The target is a bacterial host attachment protein: MIWVVNSNSIVCRIHEFYKKGAKLTLVKELQHPENKLKSGDLTADRPGHYQSSHAARGSYSQPSDPKEIKIDNFYREIAKDLDQERCKQSYDELIIIAPPHLNGLLFQHLDKHVKDLVINNIKKDLVHLPDHELIQFLATHAQFHTEI

The starting antibody Fv, numbered sequentially along each chain, is: VH: QVQLVQSGAEVKKPGSSVKVSCKASGGTFNLGMISWVRQAPGQGLEWMGWIIPIFDTPNYAQKFQGRVIITADESSNTAYMELNSLKSEDTAVYYCAKTGWLEDEEDDSVTAVGLDIWGQGTMVTVSS VL: DIVLTQTPLSLPVSLGDQASISCRSSQSLLLSSGNSYLHWYLQKPGQSPKLLIYKASNRFSGVPDRFSGSGSGTDFTLKISRVEAEDLGVYFCSQDVTLETITFGAGTKLELK

Predicted structure:
Amino acid sequence: MIWVVNSNSIVCRIHEFYKKGAKLTLVKELQHPENKLKSGDLTADRPGHYQSSHAARGSYSQPSDPKEIKIDNFYREIAKDLDQERCKQSYDELIIIAPPHLNGLLFQHLDKHVKDLVINNIKKDLVHLPDHELIQFLATHAQFHTEI
Amino acid sequence: QVQLVQSGAEVKKPGSSVKVSCKASGGTFNLGMISWVRQAPGQGLEWMGWIIPIFDTPNYAQKFQGRVIITADESSNTAYMELNSLKSEDTAVYYCAKTGWLEDEEDDSVTAVGLDIWGQGTMVTVSS
Amino acid sequence: DIVLTQTPLSLPVSLGDQASISCRSSQSLLLSSGNSYLHWYLQKPGQSPKLLIYKASNRFSGVPDRFSGSGSGTDFTLKISRVEAEDLGVYFCSQDVTLETITFGAGTKLELK
Repeated sequence: MIWVVNSNSIVCRIHEFYKKGAKLTLVKELQHPENKLKSGDLTADRPGHYQSSHAARGSYSQPSDPKEIKIDNFYREIAKDLDQERCKQSYDELIIIAPPHLNGLLFQHLDKHVKDLVINNIKKDLVHLPDHELIQFLATHAQFHTEI
Repeated sequence: QVQLVQSGAEVKKPGSSVKVSCKASGGTFNLGMISWVRQAPGQGLEWMGWIIPIFDTPNYAQKFQGRVIITADESSNTAYMELNSLKSEDTAVYYCAKTGWLEDEEDDSVTAVGLDIWGQGTMVTVSS
Repeated sequence: DIVLTQTPLSLPVSLGDQASISCRSSQSLLLSSGNSYLHWYLQKPGQSPKLLIYKASNRFSGVPDRFSGSGSGTDFTLKISRVEAEDLGVYFCSQDVTLETITFGAGTKLELK
């Protein structure tokens, strides 16, 4: 089963992709609409204080803009979900679609076993495309080999 | 950059078949989705069907179902349209066409623009 | 099938005139993204159709700004603010709101009086 993970900073849509019949079926949608909103100015909680607290929680410390932290957390959630679904054997292969910066964030958080299942890594924002245009884009620009 | 080059004009007798080719060239490449559209003399455009070659998935307009066969050869980057049991009303120019894409490099988004890449057309004349 | 009705079928003009062409769809072409999947093409004699306007209102690359498209859902208009000789030909609207069918309007011939 091929899963297509199509995401930006606001939404992640996961489709099952069937090459026979050229069909996409939506399986899951993750939304964080607050990521649309511009971050305000720096808060009373300075980056230094936040950095110390954030570093204590794990290997992926991000002492940066509060908006960037929310986006990073969204992508940690996506990565966690993909690993849980891999363990359930919900998919055998992945196509990852995300803008370049967010693609990098996703791969920082992906488990190695999930990364091994990625057959295409598309660094574009395609979340606005309806299914029939996404199918046409994949038909034109993706490689459907057993190896990336 | 991508160009669609079609096979030459054909003259056919009623009851026969025609097979028109459409070769993609001039770019990095999958065929994508190839549409076939015909135009009888003095008439409008009529969609016949499409194929997505890498998925081996054709789709036909209801009017042509049973008479049209759309195929592709990925190794040669060529799509084909075969129309069977030809009649005089099948006299037309036959076009292949595909979807164009625009990229916005500032936000890395992509937009489809409809059929921006068309073949030159193939005149098929059916006469006794 | 989705039917596209173009009016007028023939539009005689003088050079420099404003021209307006209507396309009406039997079903909405608007998807939840906010885009209407209606495109405009110009076909000059002996040539393949060429894309002018995509998704109702967007000028394709190299199309002069005297061309404009408007409308949403079911009712669409193509306008030419000042007709030039190279604008003469047949204009088609087309829809591709799904992969199920692609349809074209009957065409509007823009010609000199």

All structures and binding changes here are computed predictions, not laboratory measurements.

The first mutant is heavy F55->D + light L31->G. In CDR-H2, F55 nestles among target F17, K19, A22, A139 and F144, while L31 in CDR-L1 rests on target P130. Relative to the parent, here the starting design, the pair makes a far poorer predicted binder. No reliable pose emerges. Putting a charge into a largely hydrophobic patch is a likely cause, though losing the leucine may contribute.

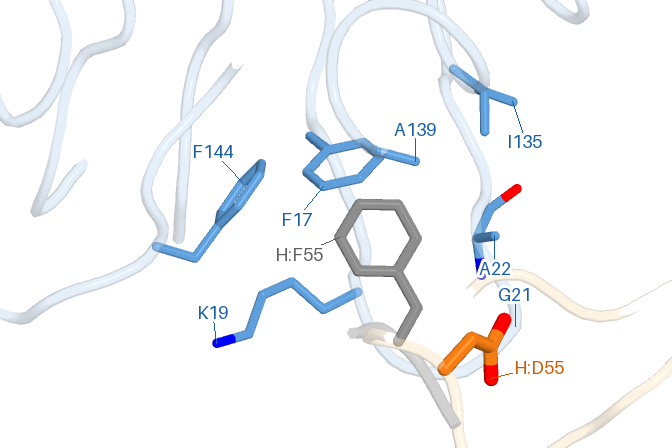
Heavy F55->D laid onto the parent's pose near target F17 and F144, with the old side chain gray, the new orange and target residues blue. These views use one predicted model apiece and draw its polar contacts as dashes; some don't hold up in repeat predictions, and the text doesn't count them.

Light K55->L + D96->E changes a CDR-L2 lysine that salt-bridges target E133 and a CDR-L3 aspartate with a backbone hydrogen bond to target H132. Predicted binding is impaired. Both interactions disappear, as does a bond from heavy N30 to target A139. Leucine cannot pair with a carboxylate, and glutamate may be too long.

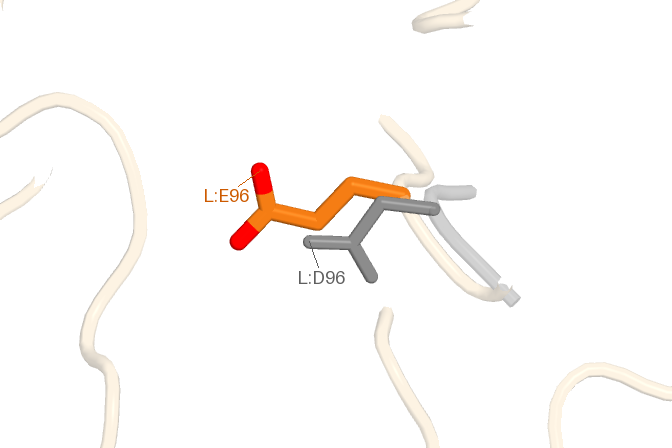
Light D96->E, with no target residue close enough to draw.

Heavy F55->L + S109->T alters the phenylalanine in the hydrophobic patch and a CDR-H3 serine grazing target D125 and H128. Affinity is expected to stay put. Leucine keeps the patch contacts except target A139, and threonine sits more snugly against the serine's neighbors. An aliphatic side chain apparently can serve in the patch.

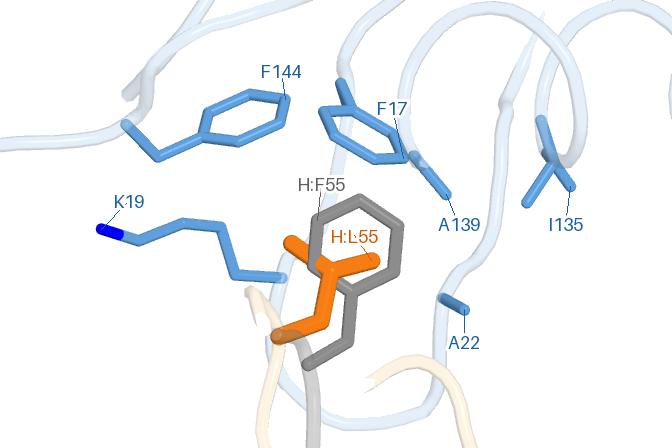
Heavy F55->L among target F17, K19, A22 and F144.

In light Y37->K + T98->K, the CDR-L1 tyrosine lies against target P130, H132 and E133, hydrogen-bonding the last, and the CDR-L3 threonine brushes H132. The mutations make the Fv a poorer predicted binder. Light K37 takes over light K55's salt bridge to target E133, and light K98 finds no steady partner. The ring's packing seems to be lost for no net gain in charge pairing.

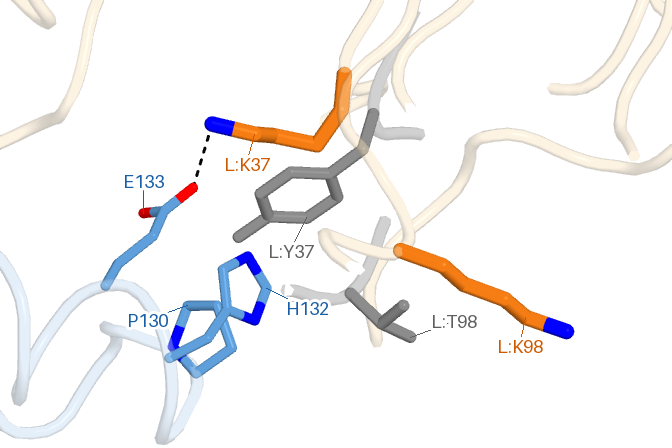
Light Y37->K + T98->K beside target P130, H132 and E133.

Next is heavy D108->W + light K55->R. The CDR-H3 aspartate touches target P100 and pairs backbone to backbone with target D125; the lysine bridges to target E133. Modelled binding is essentially unchanged. Both links survive, and tryptophan adds target P99, but heavy T57 and light Y37 each lose a hydrogen bond, perhaps offsetting the extra packing.

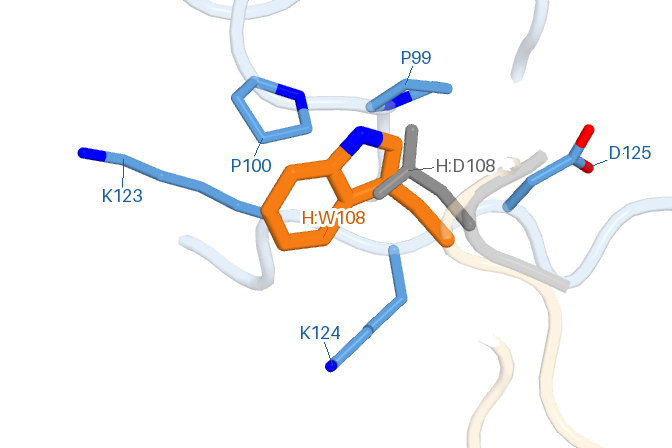
Heavy D108->W near target P99, P100 and D125, with the parent laid onto the new pose.

Heavy D108->N + G114->A changes the same aspartate beside target P100 and D125, along with a CDR-H3 glycine lacking steady contact. Affinity is predicted to increase, and this mutant becomes the parent. Asparagine keeps the old contacts and adds target K124, while alanine stays off the target. Removing a charge near target D125 may help, as may stiffening the loop, but neither mutation is tested alone.

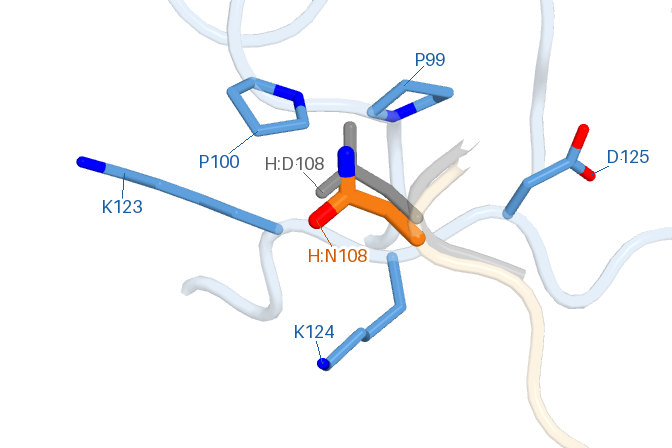
Heavy D108->N beside target P100, K124 and D125.

In heavy G32->P + I54->K, the CDR-H1 glycine skims target A139 and T140, and the CDR-H2 isoleucine leans on target A139 and F144. Relative to the new parent, this makes a poorer predicted binder. Lysine keeps the packing and bonds to the target A142 backbone, but heavy N30 loses its bond to target A139 and its packing against T140. Proline may distort CDR-H1.

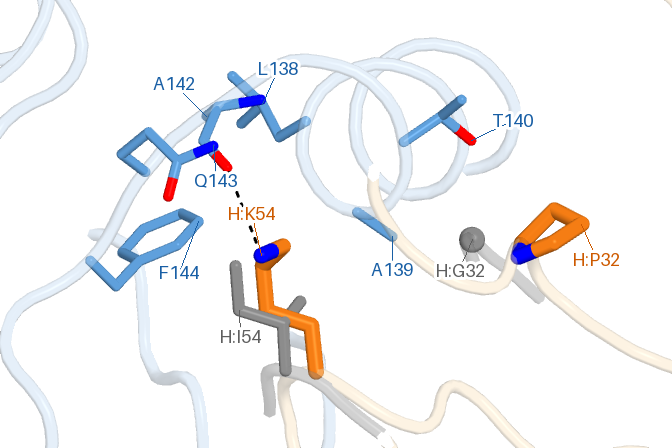
Heavy G32->P + I54->K near target A139, T140, A142 and F144.

Heavy D107->R + light F60->A replaces a CDR-H3 aspartate grazing target D125 and a CDR-L2 phenylalanine without steady target contact. Predicted binding is improved, and both mutations are carried forward. Neither new residue adds contacts, but heavy S109 gains a hydrogen bond to the target D125 backbone as some nearby packing is lost. A less acidic loop may suit that region, though the contacts do not settle the cause.

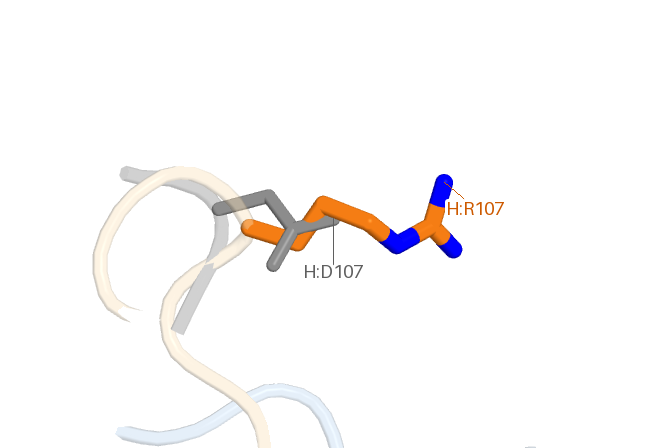
Heavy D107->R, with no target residue near enough to show.

Light S33->D + I102->R involves a CDR-L1 serine just reaching target H128 and a CDR-L3 isoleucine with no regular partner. Affinity is expected to hold roughly steady. Aspartate only brushes target H128 and P130, and arginine target Q136, so both charges are probably too peripheral to matter much.

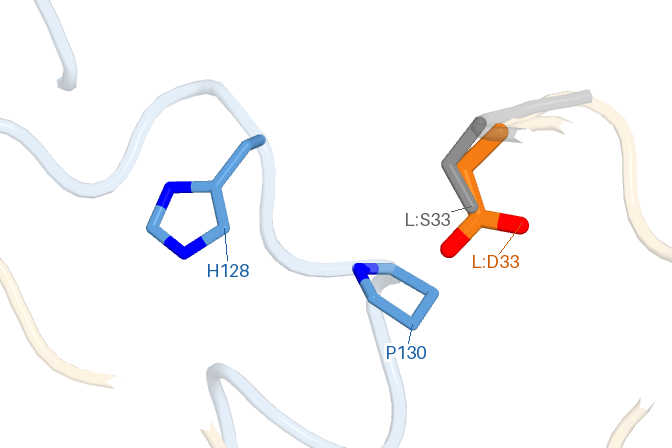
Light S33->D near target H128 and P130.

In heavy F29->T + T111->E, the CDR-H1 phenylalanine skirts target T140, H141 and Q143, and the CDR-H3 threonine has no lasting contact. The pair makes an about equivalent predicted binder. The new threonine settles against target T140 and the glutamate stays unengaged, suggesting that the ring contributes little.

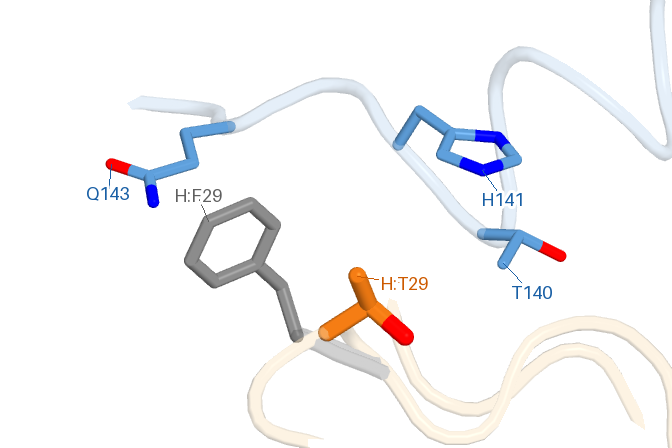
Heavy F29->T beside target T140, H141 and Q143.

Heavy E103->W + S109->H changes two CDR-H3 residues, one salt-bridged to target K124 and the other bonded to the target D125 backbone. Modelled binding is severely impaired. Tryptophan lies against target K124, F137 and H141, and histidine against target H128. Both original polar links vanish, although heavy E105 picks up the salt bridge. Heavy W101 and V110 also lose contacts, so the added bulk may unseat the loop.

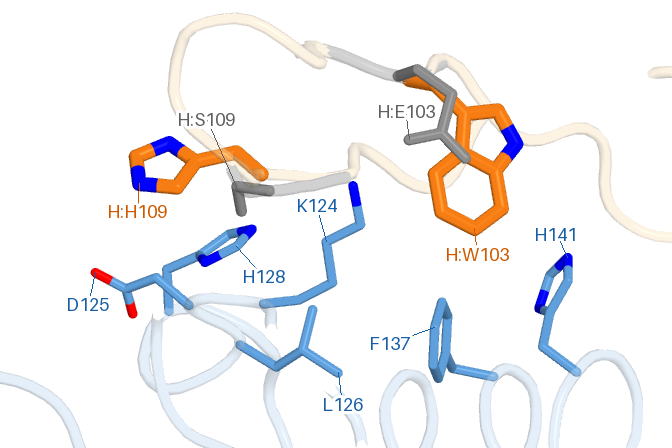
Heavy E103->W + S109->H among target K124, D125, H128 and F137.

Heavy F55->E + light L31->P returns to the residues covering the target's F17/F144 patch and P130. Affinity is predicted to fall sharply. The complex cannot be modelled with confidence. As with aspartate, burying an acid is a plausible cost, but the light chain leucine is again lost alongside it.

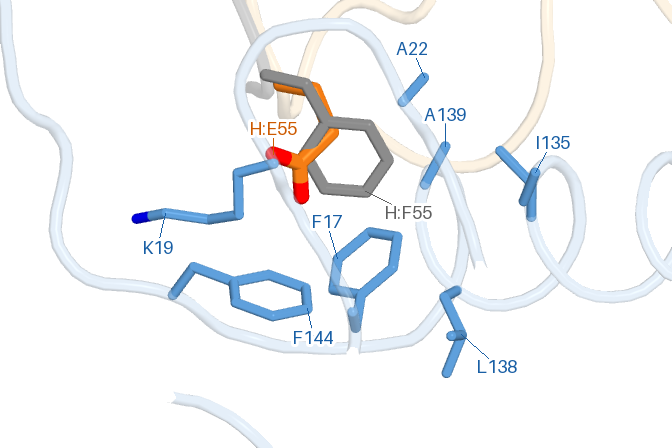
Heavy F55->E laid onto the parent's pose near target F17, L138 and F144.

Heavy F55->W + W101->Y exchanges the ring in that patch and a CDR-H3 ring spanning target E133, Q136 and F137. This makes a poorer predicted binder than the parent. Heavy W55 adds target I135, but heavy T57 loses its bond to target G21. Tyrosine bonds to the target Q136 backbone while giving up E133 and F137. Either crowding in CDR-H2 or reduced coverage of the helix could be responsible.

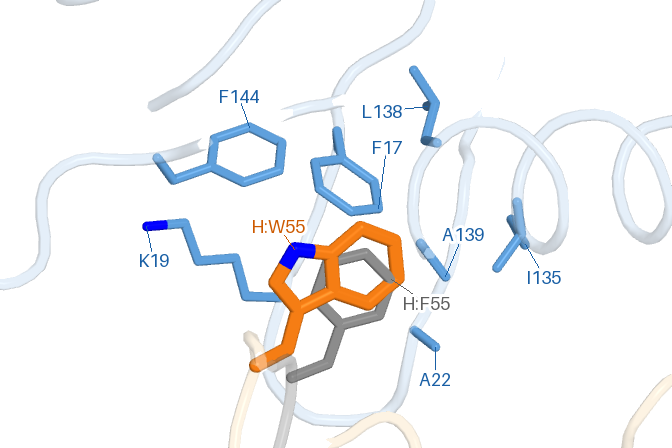
Heavy F55->W among target F17, I135, L138 and F144.

Heavy G32->N + light S33->G alters two small residues in marginal contact, the first with target A139 and T140, the second with target H128. Predicted binding is greatly impaired. Asparagine only grazes target T140 and glycine loses touch, while heavy N30 drops its bonds to the backbone of target A139 and T140. Together with the proline mutant, this suggests that heavy G32 helps position N30.

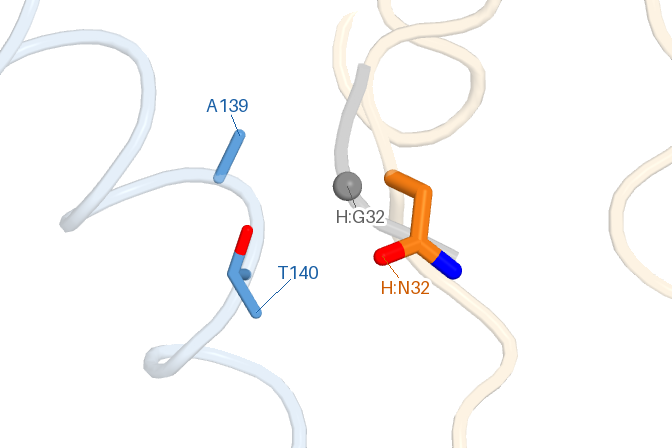
Heavy G32->N beside target A139 and T140.

In heavy T57->A + light L99->T, the CDR-H2 threonine bonds to the backbone of target K19 and G21, and the CDR-L3 leucine covers target H132, I135 and Q136. Affinity is expected to decrease. Alanine still touches target G21 but has no hydroxyl to bond with, and the shorter threonine reaches only target H132. Either loss could account for the decline.

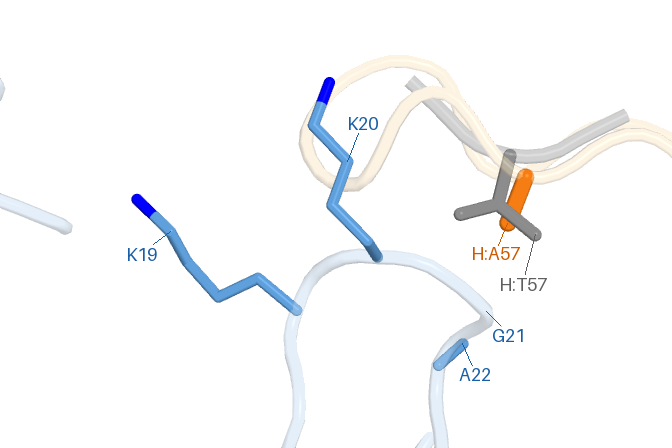
Heavy T57->A beside target K19, K20, G21 and A22.

The best design carries heavy D107->R + D108->N + G114->A + light F60->A and is predicted to bind far better than the start, with a confidently modelled interface: VH: QVQLVQSGAEVKKPGSSVKVSCKASGGTFNLGMISWVRQAPGQGLEWMGWIIPIFDTPNYAQKFQGRVIITADESSNTAYMELNSLKSEDTAVYYCAKTGWLEDEERNSVTAVALDIWGQGTMVTVSS VL: DIVLTQTPLSLPVSLGDQASISCRSSQSLLLSSGNSYLHWYLQKPGQSPKLLIYKASNRASGVPDRFSGSGSGTDFTLKISRVEAEDLGVYFCSQDVTLETITFGAGTKLELK

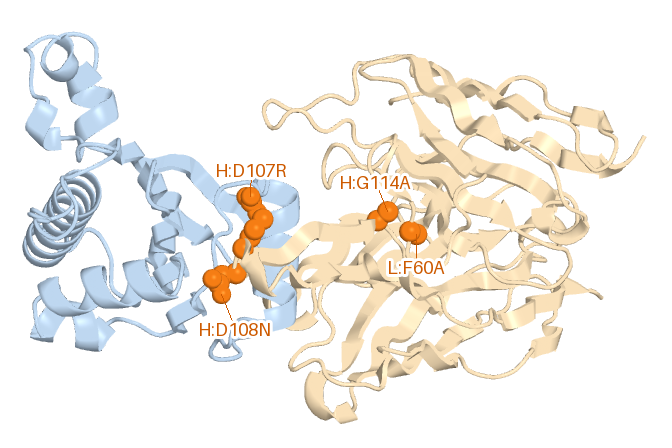
The final complex, with the target pale blue, the binder pale orange and side chains that differ from the start as orange spheres.

The predictions favor a hydrophobic residue at heavy 55, phenylalanine or leucine, in the target's F17/F144 patch. Around it, they favor heavy N30 and T57 bonding to the target backbone, with glycine at heavy 32. Along the target helix from H132 to F137, they favor broad packing from heavy W101, light Y37 and light L99, plus a positive residue at light 55 facing target E133. CDR-H3 fares best with heavy E103 paired to target K124, a small hydroxyl residue at heavy 109, and less negative charge at heavy 107 and 108.

The changes to avoid are acids at heavy 55, loss of light L31, replacement of heavy G32, and bulky rings at heavy 103 and 109. Because every mutant pairs two mutations, each of these single-position preferences remains an inference.